The starting design is a nanobody that lies across the β-strands of its target, a DUF2141 domain-containing protein from Caldilineaceae. All structures and binding effects described here are computed rather than measured, and they may be mistaken.

Target sequence: MAVRLVTADGRSWPGVRLTLARFEEGRAVWGRVIETYLDNENIGPNPSWGENGALGDVPAGYYVLLGNVNGEAVRAEFFVREGQTTFVEIRTKQ

Starting nanobody, numbered sequentially rather than by an antibody scheme: QVQLQESGGGLVQAGGSLRLSCAAAGRTSNIALMGWFRQAPGKEREFVGTMWWDDGSTYYADSVKGRFIISRDNAKNTVYLQMNSLKPEDTAVYYCAALDYYGDPDPDFQYWGQGTQVTVSS

Modelled complex:
Amino acid sequence: MAVRLVTADGRSWPGVRLTLARFEEGRAVWGRVIETYLDNENIGPNPSWGENGALGDVPAGYYVLLGNVNGEAVRAEFFVREGQTTFVEIRTKQ
Amino acid sequence: QVQLQESGGGLVQAGGSLRLSCAAAGRTSNIALMGWFRQAPGKEREFVGTMWWDDGSTYYADSVKGRFIISRDNAKNTVYLQMNSLKPEDTAVYYCAALDYYGDPDPDFQYWGQGTQVTVSS
């Protein structure tokens, strides 16, 4: 999967630790950390979409990304599908 | 550090209602998720329901869905469990729990209350 964590005006948030968790029946059953970086690898769904975080080998299922970005709580919910790269964008209010 | 304290437990007749409270204190600004759990004698602790702190989204165990409602006081760090249409099988010690925001590979509930007894008589 690939993550784009950006400011309100689209600039990357580097050095942020996001918890990726798979939730089943109200509890986390699987977890990993994605640490964001400054430079985009351009593995997104189109040439203008740049990621600043990535993780391989994410099993299919329901997931939540959690973090605190410079005092702002962020949460994203999404499905990971087998055989597809999942792309998640989180835009802070800052 | 987050400290959690449940209250509002007691004895109630089947078909009755009861409202539990969970007061959170300490470093509560980092709370991401609040949960309610219960444990009957001789059984493992079981999930009752959760609420995401940011938007109030809830998720319930099938056994309580439609009967129990989790809510919060926006002005206070307090979560409620409204229990309606109570059954004898709802008899248990009820615990509230909290998960904070963190960059950790094991995102489990970190903070737990001491519990409050709910007894439903037939």

The binder's Leu33 in CDR1, Trp52 in CDR2 and Tyr101 in CDR3 cover a hydrophobic patch around target Phe23 and Leu66. Beside it, binder Asp54 and Asp55 pair with target Arg75. CDR3 continues along target Arg17 and Thr19, making backbone hydrogen bonds, while framework residues Phe37 and Phe47 rest against the target segment from Glu25 to Arg27. This design is the current lead until a variant improves on it.

The first variant carries D104G in CDR3, where Asp104 makes a backbone hydrogen bond to target Thr19. Predicted affinity falls sharply, and no reliable binding arrangement emerges. Glycine can form the same backbone bond, so the cost may lie in its flexibility, which could leave the loop less ready to make it.

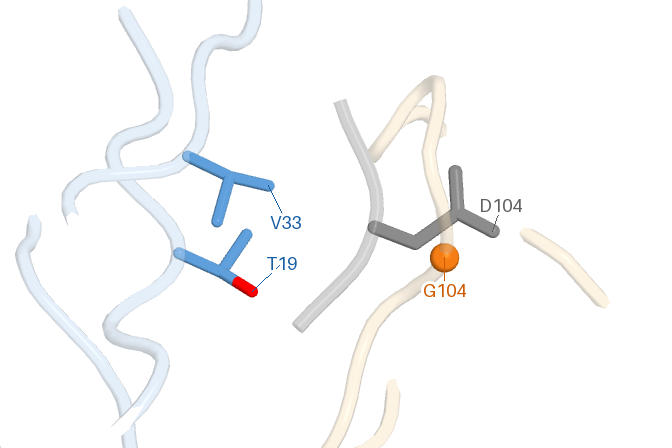
D104G is shown with the old side chain in gray, the new residue in orange, and target Thr19 and Val33 in blue. Dashes in these pictures mark polar contacts in a single prediction; the text counts only contacts that most of the models share.

The next variant combines P107G and D108G. Binder Pro107 sits against target Thr19, Ala21 and Ala28, and Asp108 forms a salt bridge with target Arg27. The pair is predicted to be very harmful, and the nanobody's placement becomes uncertain. Adjacent glycines remove both side chains and probably loosen CDR3, but the two effects cannot be separated here.

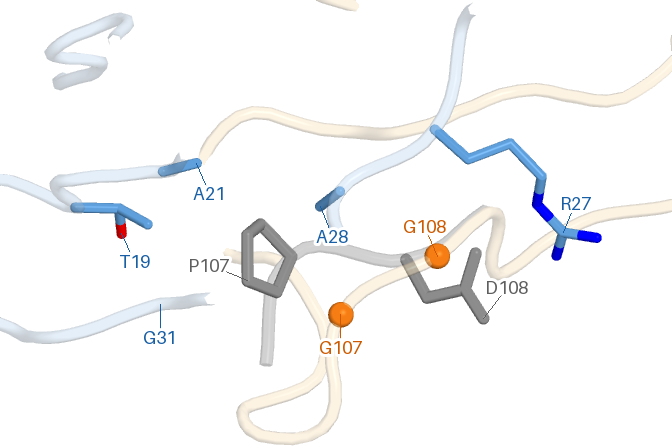
P107G and D108G are overlaid on the earlier pose, near target Thr19, Ala21, Arg27 and Ala28.

P107V changes only the proline that touches target Thr19, Ala21 and Ala28. This variant is predicted to bind worse, with no dependable pose. Valine is nonpolar and similar in size, which suggests that proline's ring shape or its restraint of the backbone matters beyond simple hydrophobicity.

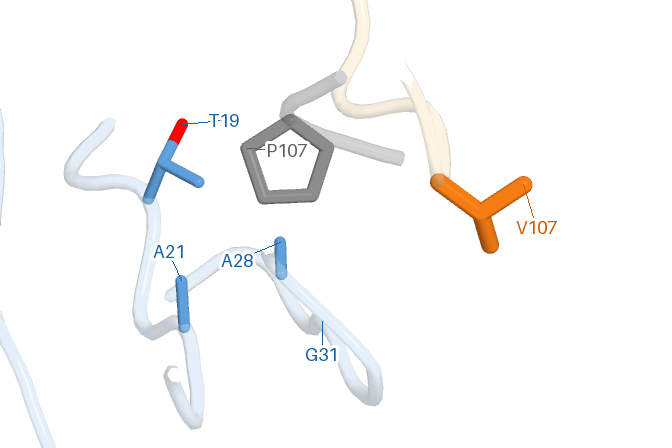
P107V is overlaid on the earlier pose, with target Thr19, Ala21, Ala28 and Gly31.

P107N offers the same small target residues a polar amide. It comes out far behind in the prediction, and its contacts cannot be assigned. Asparagine gives up the ring and may also pay to shed water against a surface with few hydrogen-bonding partners.

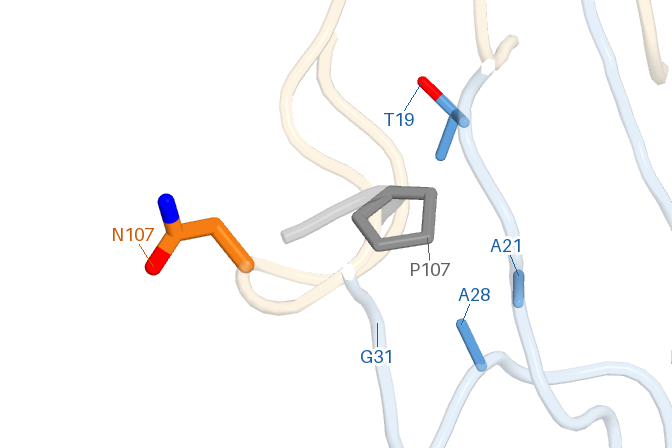
P107N is superimposed on the earlier pose beside target Thr19, Ala21, Ala28 and Gly31.

In CDR2, T50P is paired with W52R. Thr50 only grazes target Gly26, whereas Trp52 spreads over target Phe23, Val64, Leu66 and Arg75. Predicted affinity drops steeply, leaving no trustworthy complex. Arginine would bring positive charge onto a nonpolar patch next to another arginine, although proline might independently distort the binder's strand.

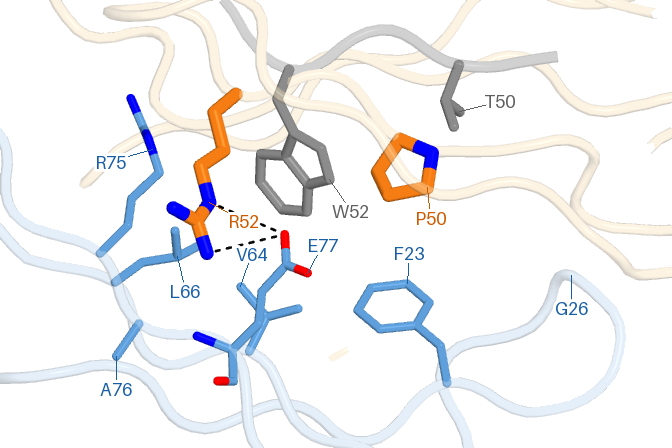
W52R and T50P appear with target Phe23, Gly26, Val64, Leu66 and Arg75.

L99H and D104F alter two CDR3 residues: Leu99, which brushes target Leu66, and Asp104, with its backbone bond to target Thr19. The variant is predicted to bind much worse and cannot be placed with confidence. A polar ring near the hydrophobic patch or a bulky one within the loop could be responsible.

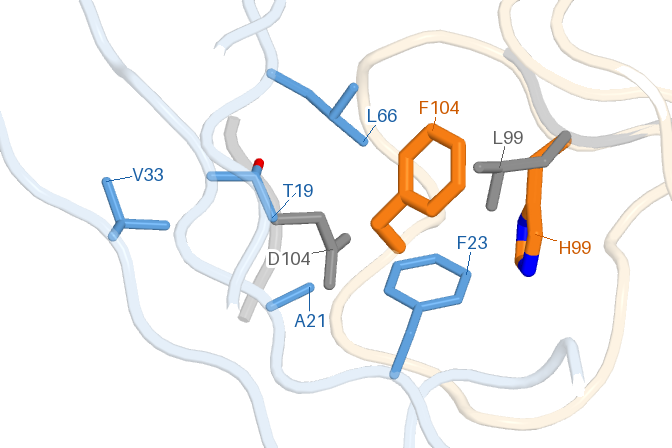
D104F and L99H are overlaid on the earlier pose, with target Thr19, Phe23, Val33 and Leu66.

D54H replaces an aspartate paired with target Arg75, and the accompanying P107A replaces the proline over target Thr19, Ala21 and Ala28. Together they come out far behind in the prediction, with the pose unresolved. Histidine lacks the negative charge and alanine lacks the ring, so either may contribute.

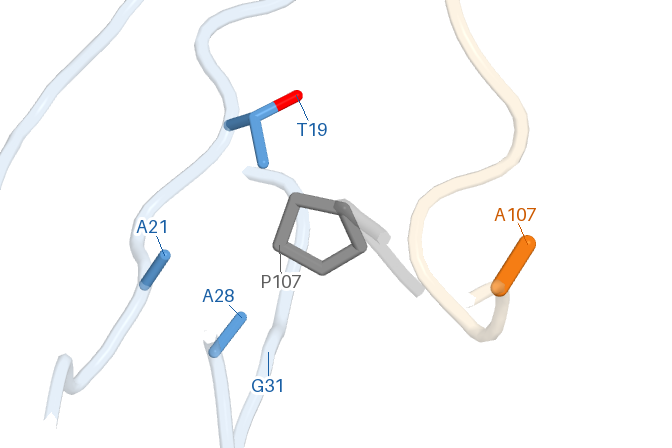
P107A is overlaid on the earlier pose, facing target Thr19, Ala21, Ala28 and Gly31.

W52Y exchanges one aromatic residue for another where the binder meets target Phe23, Val64, Leu66 and Arg75. The edit is predicted to be very harmful, and no convincing pose remains. Tyrosine's single ring probably cannot span the surface covered by tryptophan's fused rings. A substitution that is conservative by chemical class need not be conservative in shape.

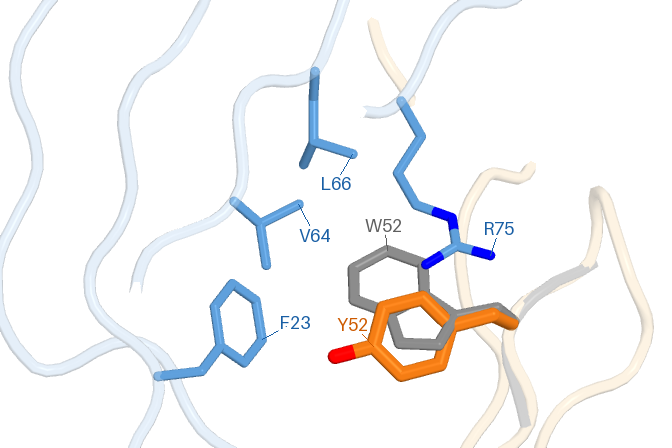
W52Y is superimposed on the earlier pose among target Phe23, Val64, Leu66 and Arg75.

D100G and G103P come together in CDR3. Asp100 has no consistent target contact, and Gly103 makes a backbone hydrogen bond to target Arg17. Predicted affinity rises, and this variant becomes the current lead, carrying both edits forward.

Pro103 now rests against target Arg17 and Val33, and Gly100 lightly touches target Leu66. Binder Ala32 also reaches Leu66, and Phe47 trades target Glu25 for Arg27. However, binder Asp108 loses its salt bridge, and Asp55 approaches the like charge of target Glu77. Proline may add packing and stiffen the loop while glycine lets it settle, but neither edit can be credited alone.

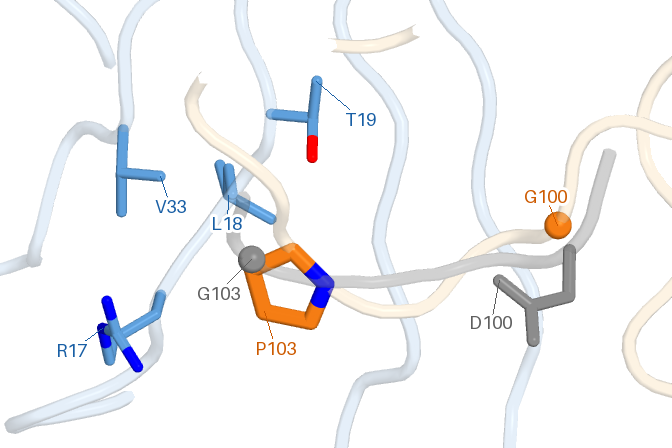
G103P and D100G are shown with target Arg17, Leu18, Thr19 and Val33.

D104G is now made in this altered loop, where Asp104 still has its backbone bond to target Thr19. The variant is predicted to bind worse than the current lead. Gly104 loses that bond and only skims target Val33. Binder Tyr102 gains packing and a hydrogen bond with target Asn68, but Pro105 leaves target Val33, and Pro107 leaves target Thr19 and Ala21. This spread of changes suggests that residue 104 helps position its neighbors.

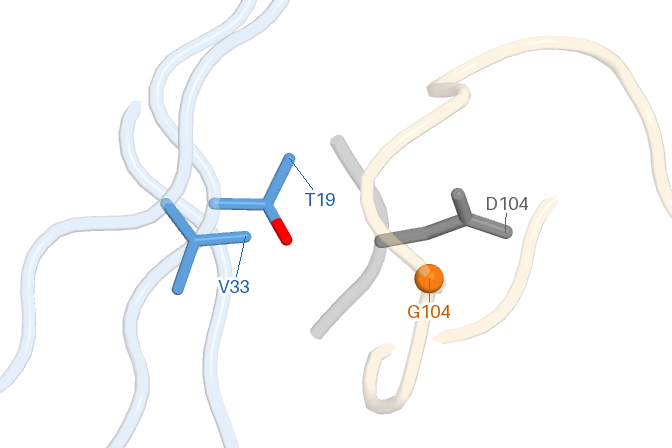
D104G is shown beside target Thr19 and Val33.

In CDR1, L33T replaces the leucine that leans on target Phe23. Predicted affinity falls a long way, and the binding geometry becomes uncertain. Threonine is shorter and more polar, so it probably cannot supply the same nonpolar contact with the aromatic ring.

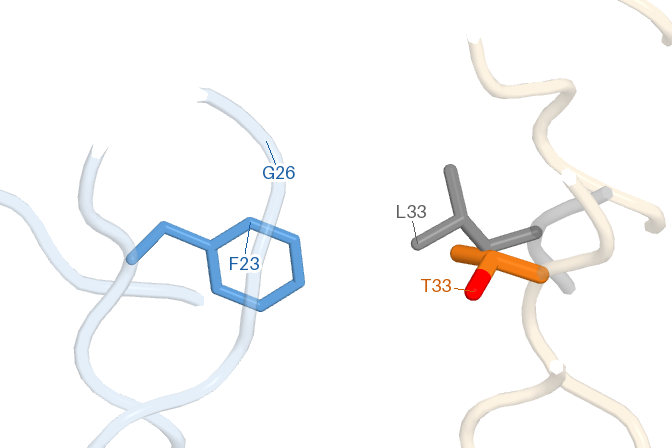
L33T appears with target Phe23 and Gly26.

Y102D changes a CDR3 tyrosine that, in the current lead, makes only glancing contact with target Thr19. The variant comes out ahead in the prediction and becomes the current lead, adding Y102D to D100G and G103P. Asp102 has just as little contact, but the salt bridge between binder Asp108 and target Arg27 returns. The local contacts do not explain the gain, though negative charge may suit a target face bearing several arginines.

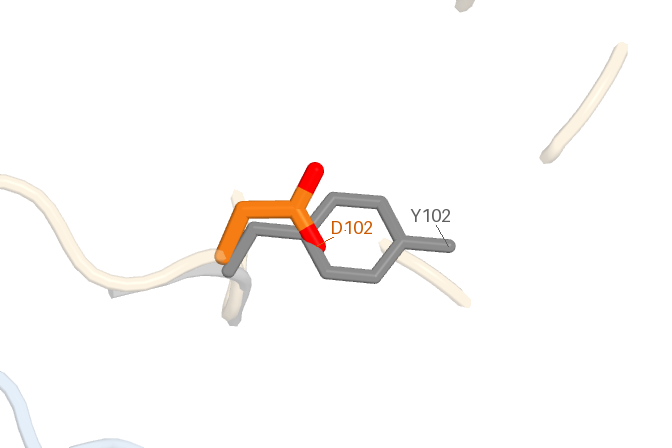
Y102D is shown with no target residue close enough to be drawn.

D108M puts an uncharged, flexible side chain in place of the aspartate paired with target Arg27. The edit is predicted to be harmless but brings no advantage, so it is not kept. Met108 just reaches target Ala28. Elsewhere, binder Thr50 gains a hydrogen bond to the backbone of target Gly26 and Pro107 meets target Trp30, while Phe47 loses contact with Gly26. These gains and losses may cancel.

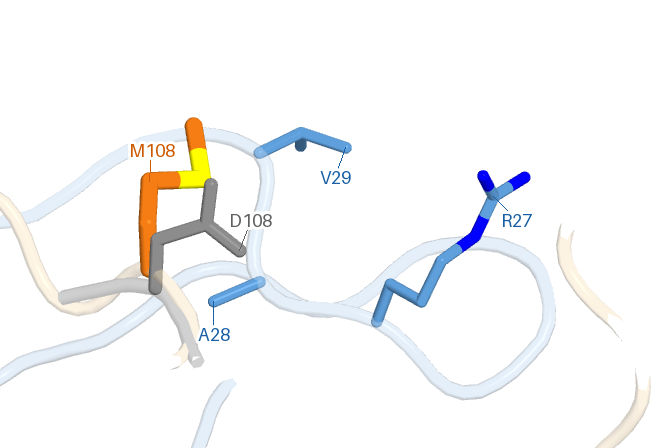
D108M is shown near target Arg27, Ala28 and Val29.

D108N replaces the same partner of target Arg27 with a neutral residue of nearly identical shape. Predicted affinity is essentially unchanged, and the current lead stays. Asn108 grazes target Ala28, with no compensating contacts elsewhere. The salt bridge therefore seems to contribute little, and its return is unlikely to explain the benefit of Y102D.

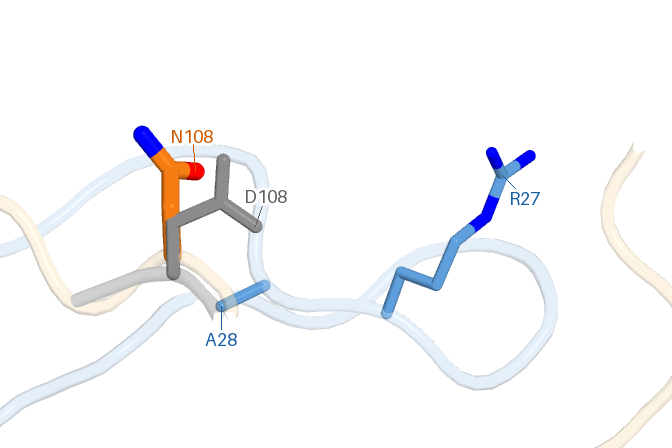
D108N is shown near target Arg27 and Ala28.

P107F introduces an aromatic ring where the proline now lies against target Thr19, Ala28 and Gly31. This variant is predicted to bind much worse. Phe107 keeps those contacts and adds target Leu20, Ala21 and Trp30, while binder Asp108 loses its salt bridge. Touching more of the target does not guarantee a better fit: the larger side chain may strain a loop that has also lost proline's restraint.

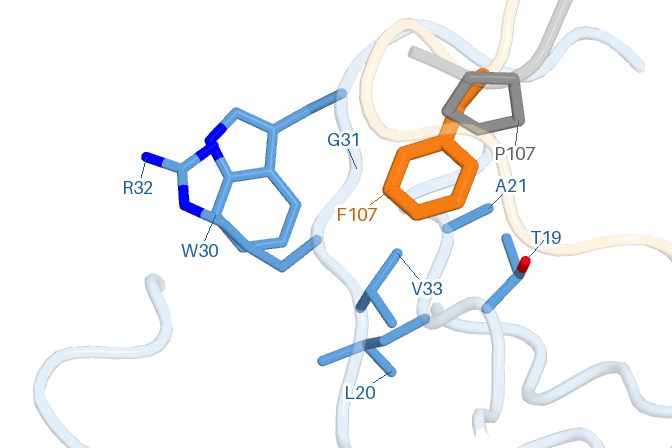
P107F appears among target Thr19, Leu20, Ala21, Trp30 and Gly31.

G100Y and D104H replace the glycine that brushes target Leu66 and the aspartate with a backbone bond to target Thr19. The pair comes out behind in the prediction. His104 preserves the bond, and Tyr100 finds no stable target contact. The contacts say little about the cause, which could be reduced backbone freedom at position 100 or lost negative charge at 104.

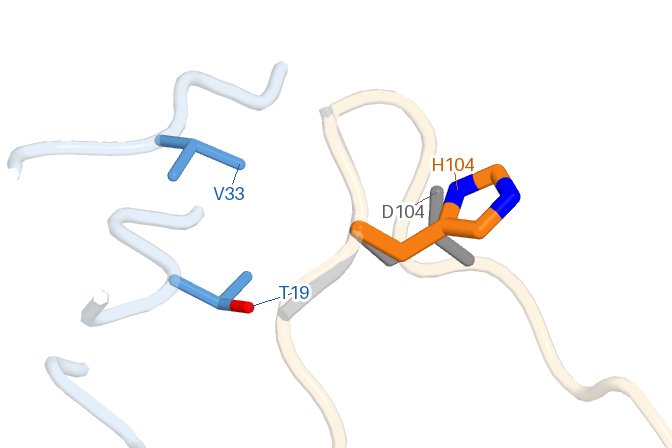
D104H is shown with target Thr19 and Val33.

D54Y and G100P change the aspartate that both lies against and pairs with target Arg75, along with the glycine near target Leu66. Predicted affinity falls sharply, and the nanobody has no well-defined placement. Tyrosine cannot form the salt bridge, and proline may force an unsuitable bend in CDR3, but their shares of the loss are unknown.

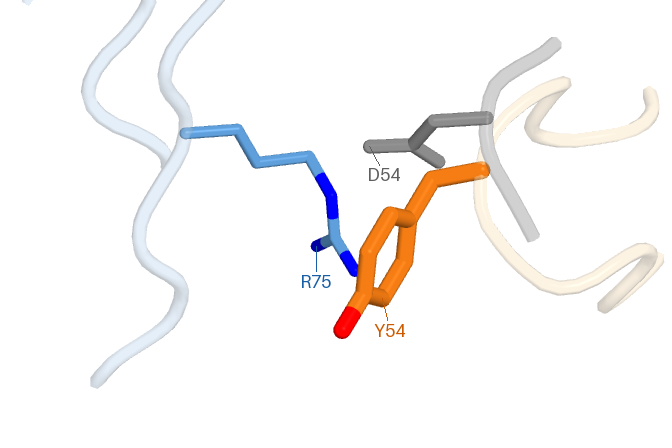
D54Y is shown beside target Arg75.

The best design overall carries D100G, Y102D and G103P. It is predicted to bind much better than the starting design, with moderate confidence in its modelled interface.

Final sequence: QVQLQESGGGLVQAGGSLRLSCAAAGRTSNIALMGWFRQAPGKEREFVGTMWWDDGSTYYADSVKGRFIISRDNAKNTVYLQMNSLKPEDTAVYYCAALGYDPDPDPDFQYWGQGTQVTVSS

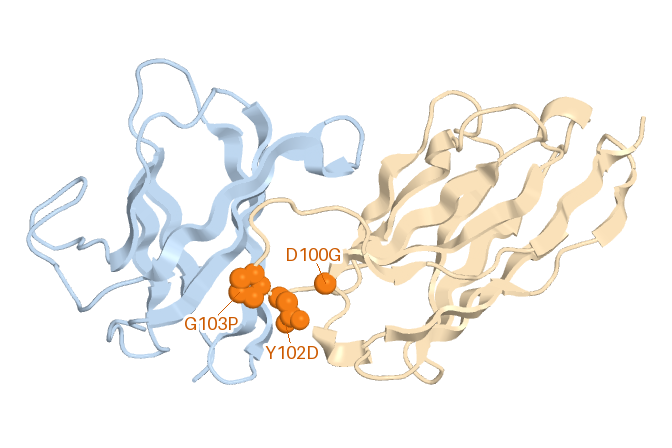
The final complex shows the target in pale blue and the binder in pale orange, with side chains that differ from the start as orange spheres.

Against this target, the predictions favor close nonpolar coverage of the patch formed by target Phe23, Val64 and Leu66. Binder position 52 prefers the broad ring system of tryptophan even to tyrosine, and position 33 prefers leucine to the shorter, polar threonine. Binder Asp54 and Asp55 complement target Arg75, although Asp54 is changed only alongside other edits. Asp55, Tyr101 and the framework contacts remain untested.

Along target Arg17, Thr19 and Val33, the predictions favor a CDR3 that appears to hold a particular shape. That means proline at binder position 107, aspartate rather than glycine at 104, and the combination of glycine at 100 with proline at 103. Aspartate is preferred to tyrosine at 102, while position 108 tolerates methionine or asparagine despite losing its salt bridge. The changes to avoid are those that shrink the hydrophobic contacts at 33 and 52, loosen the loop at 104, or give up Pro107, even for a residue that touches more of the target.